# Helix by Helix Against a Heavy Metal-Associated Domain

The target is a heavy metal-associated domain-containing protein from Gammaproteobacteria.

Target sequence: MNHQKTDVKNNEKSGGCCCANKDASPIETAHQNLKGKGLPMHTLAVEGAKCGGCVSKIESALKSVAGVEDARMDLPSATATVAGDVQAEVLISALEGVGFSAFIAQ

Starting binder, a minibinder of 83 residues: SELSFEGKSGKEALKQVNRVAGKYAPALRKVNPALYKELAKTYTAYIKAVLKTDGKDRAKLKKAFDKFAKVVRKARAVIAKNS

Predicted structure:
């Protein structure tokens, strides 16, 4: 009965330790469940996206822009749709920073 | 003329640049993909210049605008030849 020496004390008082990322805090940013409610939607024609890795890179770059609530890239149409209070020009600059050219679509 | 920098604020010129790029990009992509990539490059460079200077460094903006405008002139000529 000694192999349960877990000595452990674990975790208590871990409190507040900022190193612990508990979760991908889900959204609390919750922009209050905005579904297009007053948030601008931008559609961008994106050049050069050919595979799923490109989709992930494009969506991540767009989501990293302040003000973006959501971003989805659609490979068949070569179009990214972005919801957020952000200038489309900032989105285009962010995509260029990761290697993709884009134009504002209608 | 369709693109003119003189007499425009940085934001007014950006609106014109956005509209002209969107007007020619689809047709240019079909008829000359290499020039389409130049259009995209110079368009994005103008946008970055506007963002970086908050629309206020007119010498930098004019330089980027002129590069974009030169590509647009070529694009119009190429598209007209293929119409």
């Amino acid at each position: 009965m000694n192999h349960q020496k877990t000595d452990v004390k674990n975790n208590e008082k871990s409190g507040g330790c900022c190193c612990a990322n508990k979760d991908a805090s889900p959204i609390e940013t919750a922009h209050q469940n905005l579904k297009g409610k007053g948030l601008p939607m931008h559609t961008l024609a994106v050049e050069g996206a050919k595979c799923g890795g490109c989709v992930s890179k494009i969506e991540s770059a767009l989501k990293s822009v302040a003000g973006v609530e959501d971003a989805r890239m659609d490979l068949p149409s070569a179009t990214a749709t972005v919801a957020g209070d952000v200038q489309a020009e900032v989105l285009i600059s962010a995509l260029e920073g990761v290697g993709f050219s884009a134009f504002i679509a209608q | 003329s369709e693109l003119s920098f003189e007499g425009k604020s940085g934001k007014e010129a950006l609106k014109q640049v956005n509209r002209v790029a969107g007007k020619y990009a689809p047709a240019l992509r079909k008829v000359n993909p290499a020039l389409y990539k130049e259009l995209a490059k110079t368009y994005t460079a103008y946008i970055k210049a506007v963002l970086k200077t908050d629309g206020k460094d007119r010498a930098k903006l004019k330089k980027a605008f002129d590069k974009f405008a030169k590509v647009v002139r070529k694009a119009r000529a190429v598209i007209a030849k293929n119409s």

Everything said here about structure and binding comes from computer prediction; none of it has been measured in a laboratory.

## Helix 1 and helix 2 near E47 and E96

The first variant carries R29K+T44I+K70A, and its predicted effect is favorable for binding, by a plain margin over the starting design. On the binder's helix 1, R29 makes only marginal contact with the target's E47, whereas K29 rests against it and forms a salt bridge. On helix 2, T44 sits against the target's E96; I44 keeps that contact and adds the target's I92. Position 70, on helix 3, has no steady target contact before or after. There are losses too: the binder's N18 gives up a hydrogen bond to the target's E89, and L39 and A40 loosen from F103. A likely reason for the net gain is the added greasy contact at I92 together with the new charge pairing at E47, though the three substitutions are not separated. This variant becomes the current lead.

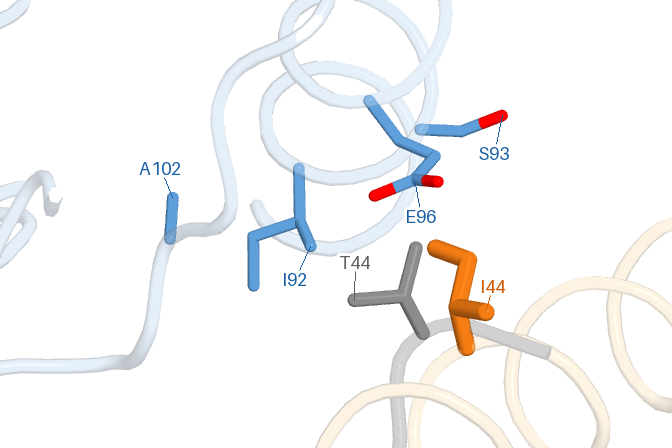
T44I on the binder, with the old side chain in gray, the new one in orange and the target's I92, S93, E96 and A102 in blue. The close-ups each come from a single predicted structure, whose polar contacts are dashed; the text follows the consensus of the predictions, so the two can differ.

## Helix 1 over E89 and F103

The next variant makes two conservative changes on helix 1, K11R+L14I. Under this pair, predicted binding to the target is far worse. In the current lead, K11 has no steady target contact, while L14 lies against the target's E89. The model does not settle the variant into a reliable position, so its new contacts cannot be read. Both changes keep the general character of the side chain, and the contacts do not explain so large a drop. The current lead stays.

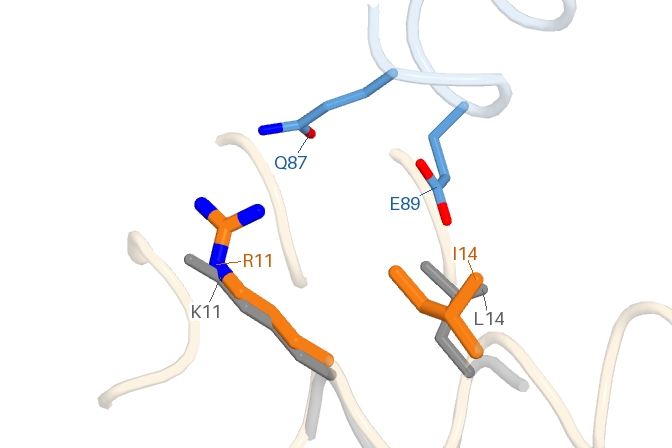
K11R and L14I, with the variant laid onto the earlier design's pose, near the target's Q87 and E89.

L14N+A21L changes two helix 1 positions. Binding to the target drops sharply, per the model. L14 covers part of the target's E89, and A21 is a small residue set against the target's F103. Asparagine is polar where leucine was greasy, and leucine is much bulkier than alanine, so either lost hydrophobic cover or crowding could be involved. The pose is again uncertain, and the pair cannot be split. The current lead is unchanged.

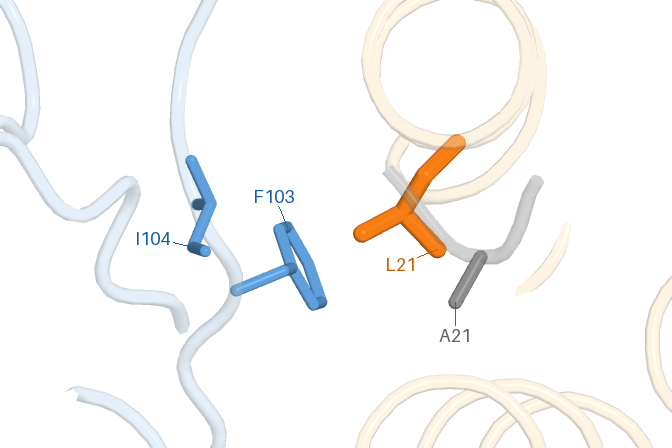
A21L on the binder, beside the target's F103 and I104.

L14R+A21I+Y43R touches both helices. The predicted effect is strongly unfavorable for binding. Before the change, L14 meets the target's E89, A21 meets F103, and Y43 on helix 2 spans I92 and F103. An arginine at 14 might be expected to attract the acidic E89, but any such benefit does not rescue the variant. One plausible cost is at position 43, where a charged side chain replaces an aromatic one beside two hydrophobic target residues. With no dependable pose, that remains an inference, and the design is not carried forward.

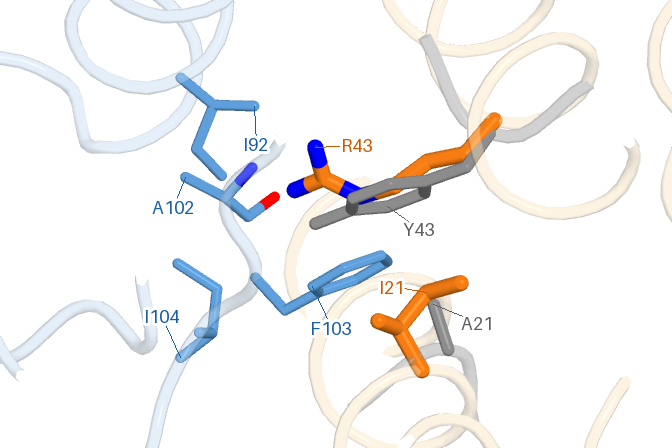
Y43R and A21I, with the variant laid onto the earlier design's pose, near the target's I92, A102, F103 and I104.

L14F+A21N returns to the same two helix 1 positions, with an aromatic ring at one and a polar group at the other. Under this pair, modelled binding is far worse. L14 and A21 start from the contacts already described, with the target's E89 and F103. Phenylalanine is larger than leucine, and asparagine brings polarity next to the target's aromatic F103; either may disturb the fit. The model gives no trustworthy placement that would show which matters. The current lead remains.

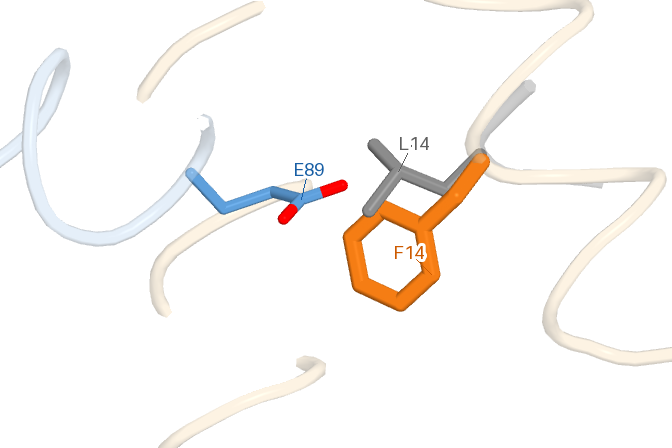
L14F, with the variant laid onto the earlier design's pose, near the target's E89.

L14N+A40S pairs the asparagine seen before with a small change on helix 2. Binding falls a long way, per the model. A40 has only a slight contact with the target's S101 and F103, and serine is nearly the same size as alanine, though more polar. L14 makes the firmer contact, with the target's E89, so its loss of hydrophobic character is the likelier problem. No variant tests A40S by itself, and the pose is unreliable. The current lead stands.

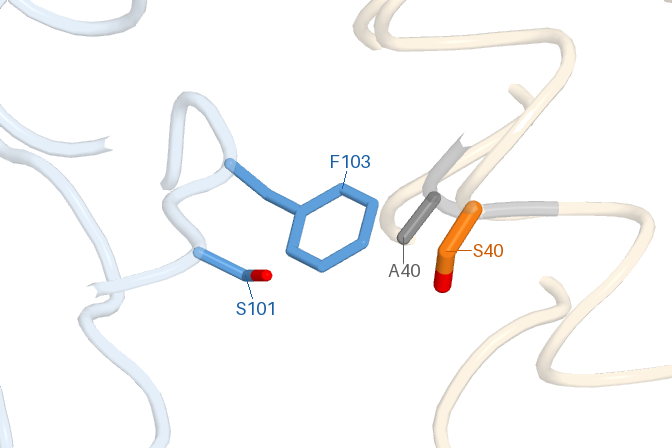
A40S on the binder, near the target's S101 and F103.

## Helix 2 along V90, I92 and E96

G22F+I44M+L51N spreads across both helices. The expected effect is strongly unfavorable for binding. G22, on helix 1, only grazes the target's F103 and I104; I44 lies against I92 and E96; L51 covers E89 and V90. Phenylalanine adds a great deal of bulk where glycine had no side chain, and asparagine puts a polar group beside the target's hydrophobic V90. Either could contribute, but the new arrangement is not predicted with confidence and the three are not separated. The current lead is kept.

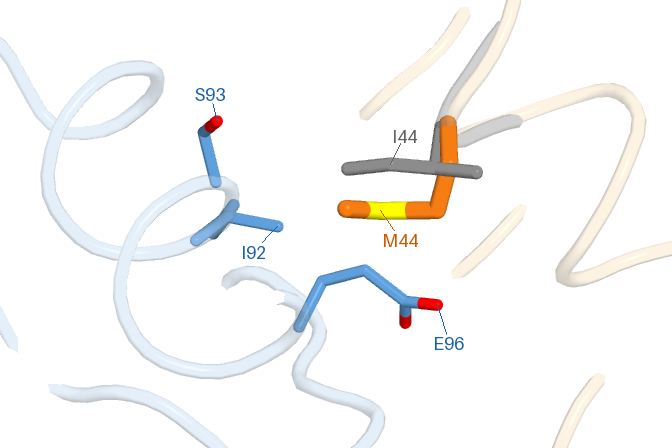
I44M, with the variant laid onto the earlier design's pose, near the target's I92, S93 and E96.

A21F+I44L changes one residue on each helix. Under it, predicted binding is far worse. A21 faces the target's F103, and I44 faces I92 and E96. Leucine has the same composition and greasiness as isoleucine, differing in where it branches, so the larger change is at 21, where a full aromatic ring replaces a methyl group. Crowding there is a reasonable suspicion, but the unsettled pose cannot confirm it. The current lead is unchanged.

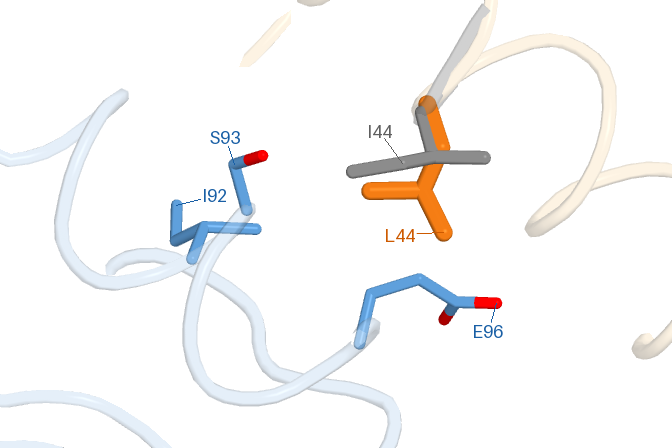
I44L, with the variant laid onto the earlier design's pose, near the target's I92, S93 and E96.

I47V+L51R alters two neighbors on helix 2. Binding drops heavily, per the model. I47 touches the target's E89 and I92, and L51 touches E89 and V90. Valine is a slightly smaller hydrophobic residue, while arginine introduces charge. That charge could in principle suit E89, but it also takes the place of a greasy side chain over V90, which may cost more. The placement is too uncertain to judge, and the current lead stays.

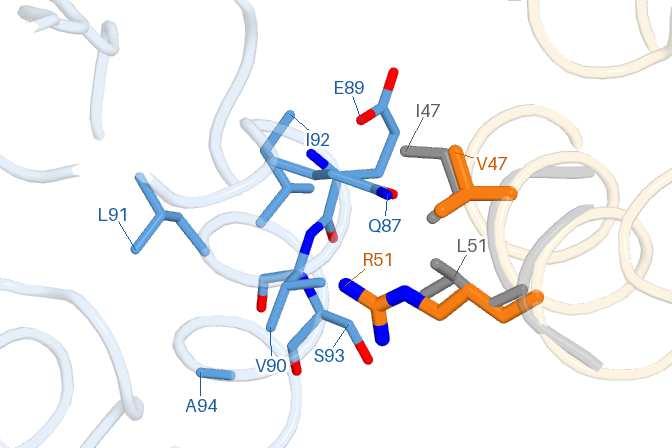
L51R and I47V, with the variant laid onto the earlier design's pose, near the target's Q87 to A94.

L14I+Y36W+L51E combines changes on both helices. The predicted effect is, by a large margin, unfavorable for binding. L14 rests on the target's E89, Y36 on F103, and L51 on E89 and V90. Tryptophan keeps an aromatic ring at 36 but is larger. Glutamate at 51 puts a negative charge where the old residue met the negatively charged E89, so repulsion is a plausible cause. The model offers no firm pose to test this, and the current lead is retained.

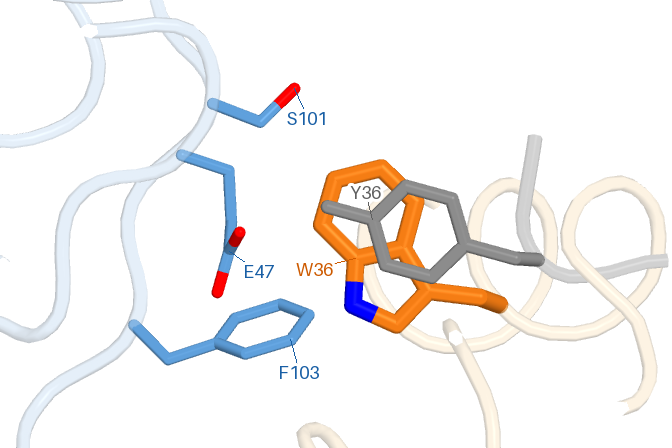
Y36W on the binder, near the target's E47, S101 and F103.

## The charged edge of helix 1: E47 and E89

K11R+K29R swaps one positive residue for another at two helix 1 positions. Under this pair, computed binding is better, by a plain margin. K11 has no steady target contact; R11 gains a salt bridge with the target's E89. At 29, the contact and salt bridge with the target's E47 are present with lysine and persist with arginine, which is also the residue the starting design had there. The visible gain is therefore at position 11, where a positive charge now meets a negative one. The variant replaces the earlier design as the current lead.

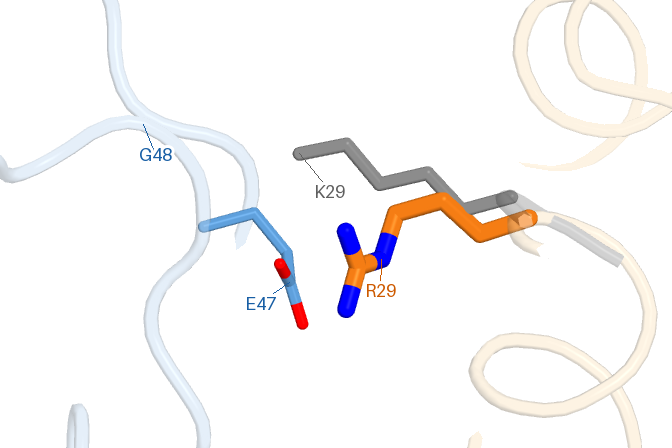
K29R on the binder, near the target's E47 and G48.

R29N+Y43Q+I44Y reaches from this edge into helix 2. Binding to the target falls far, per the model. R29 pairs with the target's E47, Y43 lies over I92 and F103, and I44 touches I92 and E96. Asparagine is uncharged and cannot keep the salt bridge, and glutamine lacks the aromatic ring of tyrosine. Both are credible losses, but with three substitutions and no reliable pose, neither can be singled out. The current lead continues.

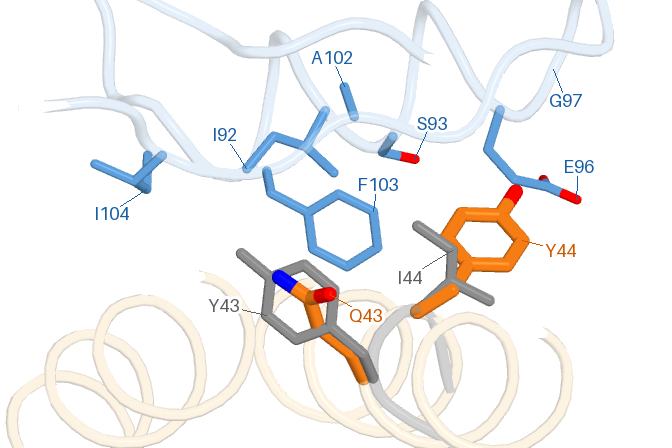
I44Y and Y43Q, with the variant laid onto the earlier design's pose, near the target's I92, S93, E96, G97, A102, F103 and I104.

L14I+K15D changes adjacent helix 1 residues. The predicted effect is favorable for binding, again by a plain margin. I14 keeps the contact that L14 had with the target's E89. K15 has no steady contact, and D15 comes close to E89 with the same negative charge, which ought to be a small penalty. Meanwhile N18, itself unchanged, regains a hydrogen bond to E89, which may help offset it. The contacts do not fully explain the gain. L14I was also present in two far weaker variants, one of them beside K11R, so its effect seems to depend on its surroundings. This variant becomes the current lead.

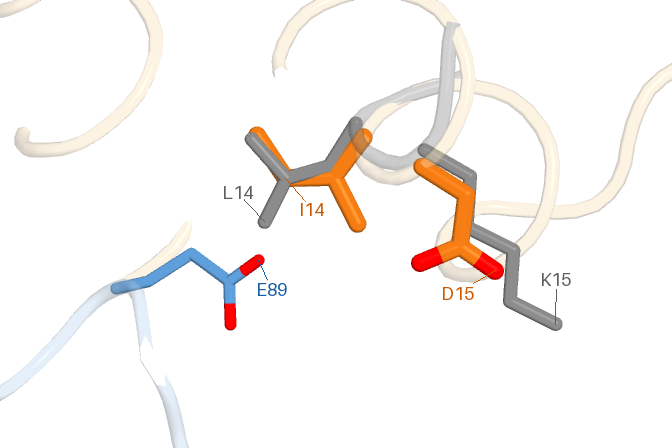
L14I and K15D on the binder, near the target's E89.

## N18 between E89 and I104

N18H+K23V stays on helix 1. Under it, predicted binding is far worse. N18 hydrogen-bonds to the target's E89 and lies against I104; H18 still touches both residues, but the hydrogen bond is gone. K23 has a faint contact with the target's Q106, and V23 has none. The close approach of D15 to E89 also disappears, which should be a relief rather than a cost. Losing the hydrogen bond may matter, yet these modest changes do not account for the size of the drop. The current lead is kept.

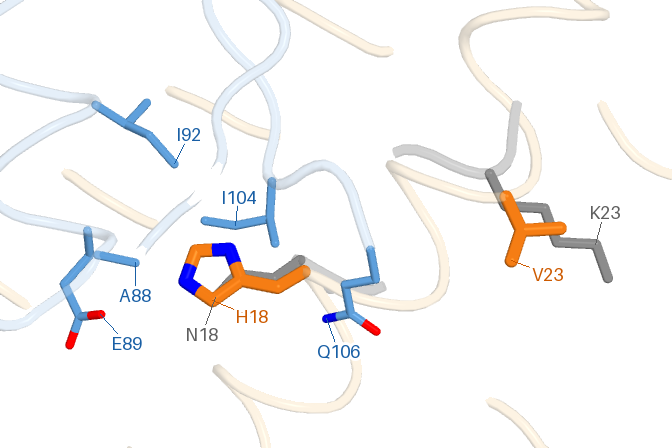
N18H and K23V on the binder, near the target's A88, E89, I92, I104 and Q106.

N18D+Y36P+A40E alters one residue on helix 1 and two on helix 2. Binding drops steeply, per the model. N18 has the contacts just described, Y36 sits on the target's F103, and A40 lightly meets S101 and F103. Aspartate places a negative charge near the negative E89, and proline both removes an aromatic ring and is poorly tolerated inside a helix. Any of these could be harmful; the pose is unclear and the shares are unknown. The current lead stays.

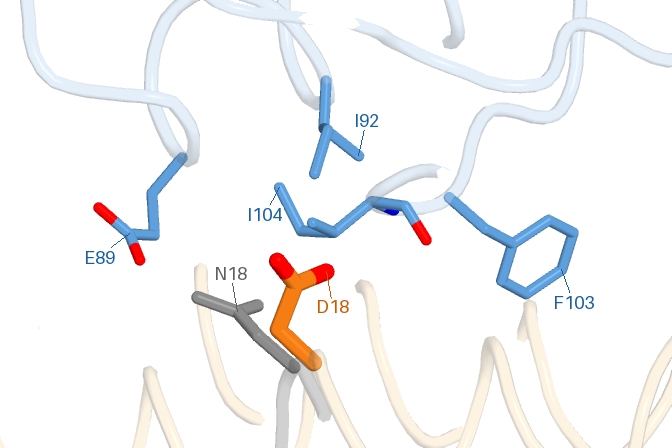
N18D, with the variant laid onto the earlier design's pose, near the target's E89, I92, F103 and I104.

## Y43, I47 and their partners

Y43F+I47M makes two mild changes on helix 2. The modelled effect is strongly unfavorable for binding. Y43 contacts the target's I92 and F103, and I47 contacts E89 and I92. Phenylalanine differs from tyrosine only in lacking the hydroxyl group, and methionine is still hydrophobic, though longer and more flexible. The recorded contacts include no hydrogen bond from Y43, so they do not explain the large fall, and the new pose is not dependable. The current lead is unchanged.

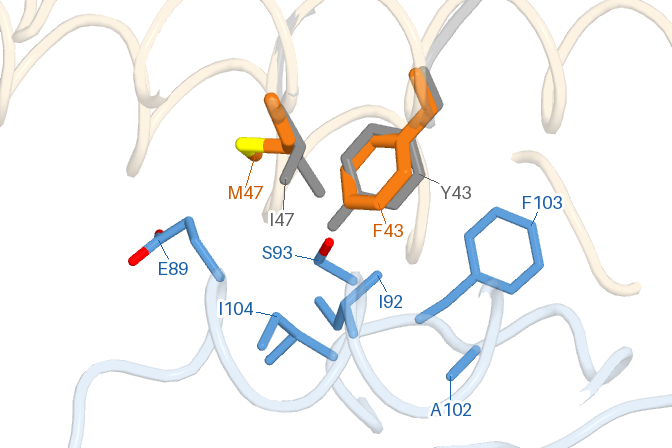
Y43F and I47M, with the variant laid onto the earlier design's pose, near the target's E89, I92, S93, A102, F103 and I104.

R11Q+Y36F+Y43W alters a charged residue and two aromatic ones. Under it, expected binding is far worse. R11 forms a salt bridge with the target's E89, which neutral glutamine cannot do. Y36 and Y43 both lie against F103, with Y43 also on I92, and their replacements remain aromatic. The lost charge pairing is the clearest candidate, but the model finds no settled position and the substitutions are not tested apart. The current lead holds.

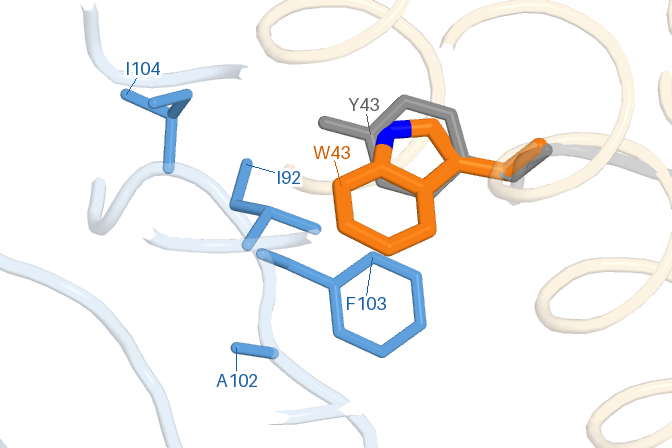
Y43W, with the variant laid onto the earlier design's pose, near the target's I92, A102, F103 and I104.

R29A+I47V trims one side chain on each helix. Binding falls by a large amount, per the model. R29 has its salt bridge with the target's E47, and I47 touches E89 and I92. Alanine has no charge to pair with E47, while valine is only a little smaller than isoleucine, so the missing charge is the more likely cost. The pose is uncertain here too, and the current lead remains in place.

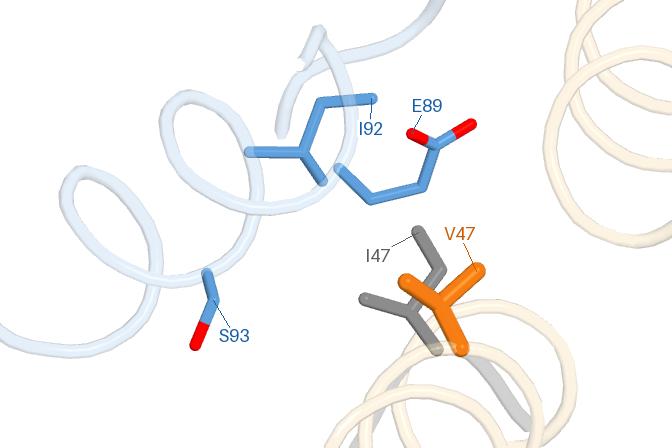
I47V, with the variant laid onto the earlier design's pose, near the target's E89, I92 and S93.

## The whole interface

The best design overall is the one that introduced L14I+K15D. It differs from the start by K11R, L14I, K15D, T44I and K70A, and is predicted to bind far better.

Best design: SELSFEGKSGREAIDQVNRVAGKYAPALRKVNPALYKELAKTYIAYIKAVLKTDGKDRAKLKKAFDKFAAVVRKARAVIAKNS

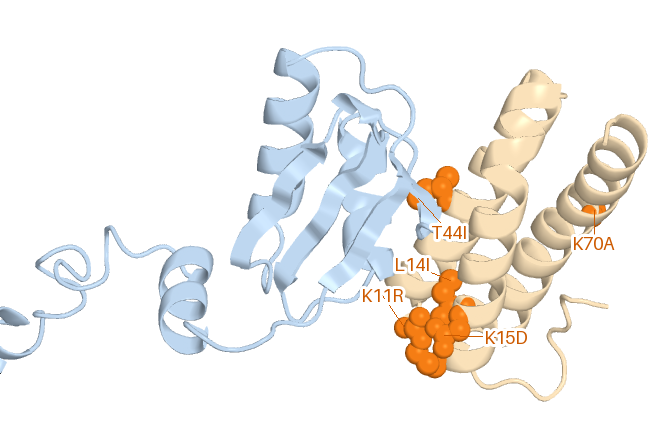
The whole complex, with the target in pale blue, the binder in pale orange and the side chains that differ from the start as orange spheres.

## What this target wants from a binder

The predictions favor two helices that share the work. The hydrophobic center is the target's F103, I92 and V90. Around F103 they favor small alanines at 21 and 25 and tyrosines at 36 and 43. Every replacement tried at 21, 36 or 43 appears in a far weaker variant, though always alongside other changes, and position 25 is never varied. Over I92 and V90 they favor isoleucine at 44 and 47 and leucine at 51. Polar or charged residues at 51 look like a poor choice. Near relatives at 44 and 47 also sit in weak variants, for reasons the contacts do not show.

The rim of the site is acidic. The predictions favor a positive side chain at 29 facing E47, where lysine and arginine both serve, and arginine at 11 facing E89. K48 also pairs with E96 in the best design, though no variant tests it. Asparagine at 18 is favored for its hydrogen bond to E89 and its contact with I104.

Position 14 calls for more caution. Leucine and isoleucine both appear in good designs, while asparagine, arginine and phenylalanine appear only in weak ones. Isoleucine, however, appears in weak ones as well. D15 is tolerated close to E89 in the best design, but a like charge there is not a general rule to copy.

What the predictions advise against is neutralizing the positive residues that face E47 and E89, or placing polar groups over the hydrophobic center. Because every variant combines substitutions, these are leanings rather than proven rules for single residues, and even gentle swaps in this interface deserve to be tested one at a time.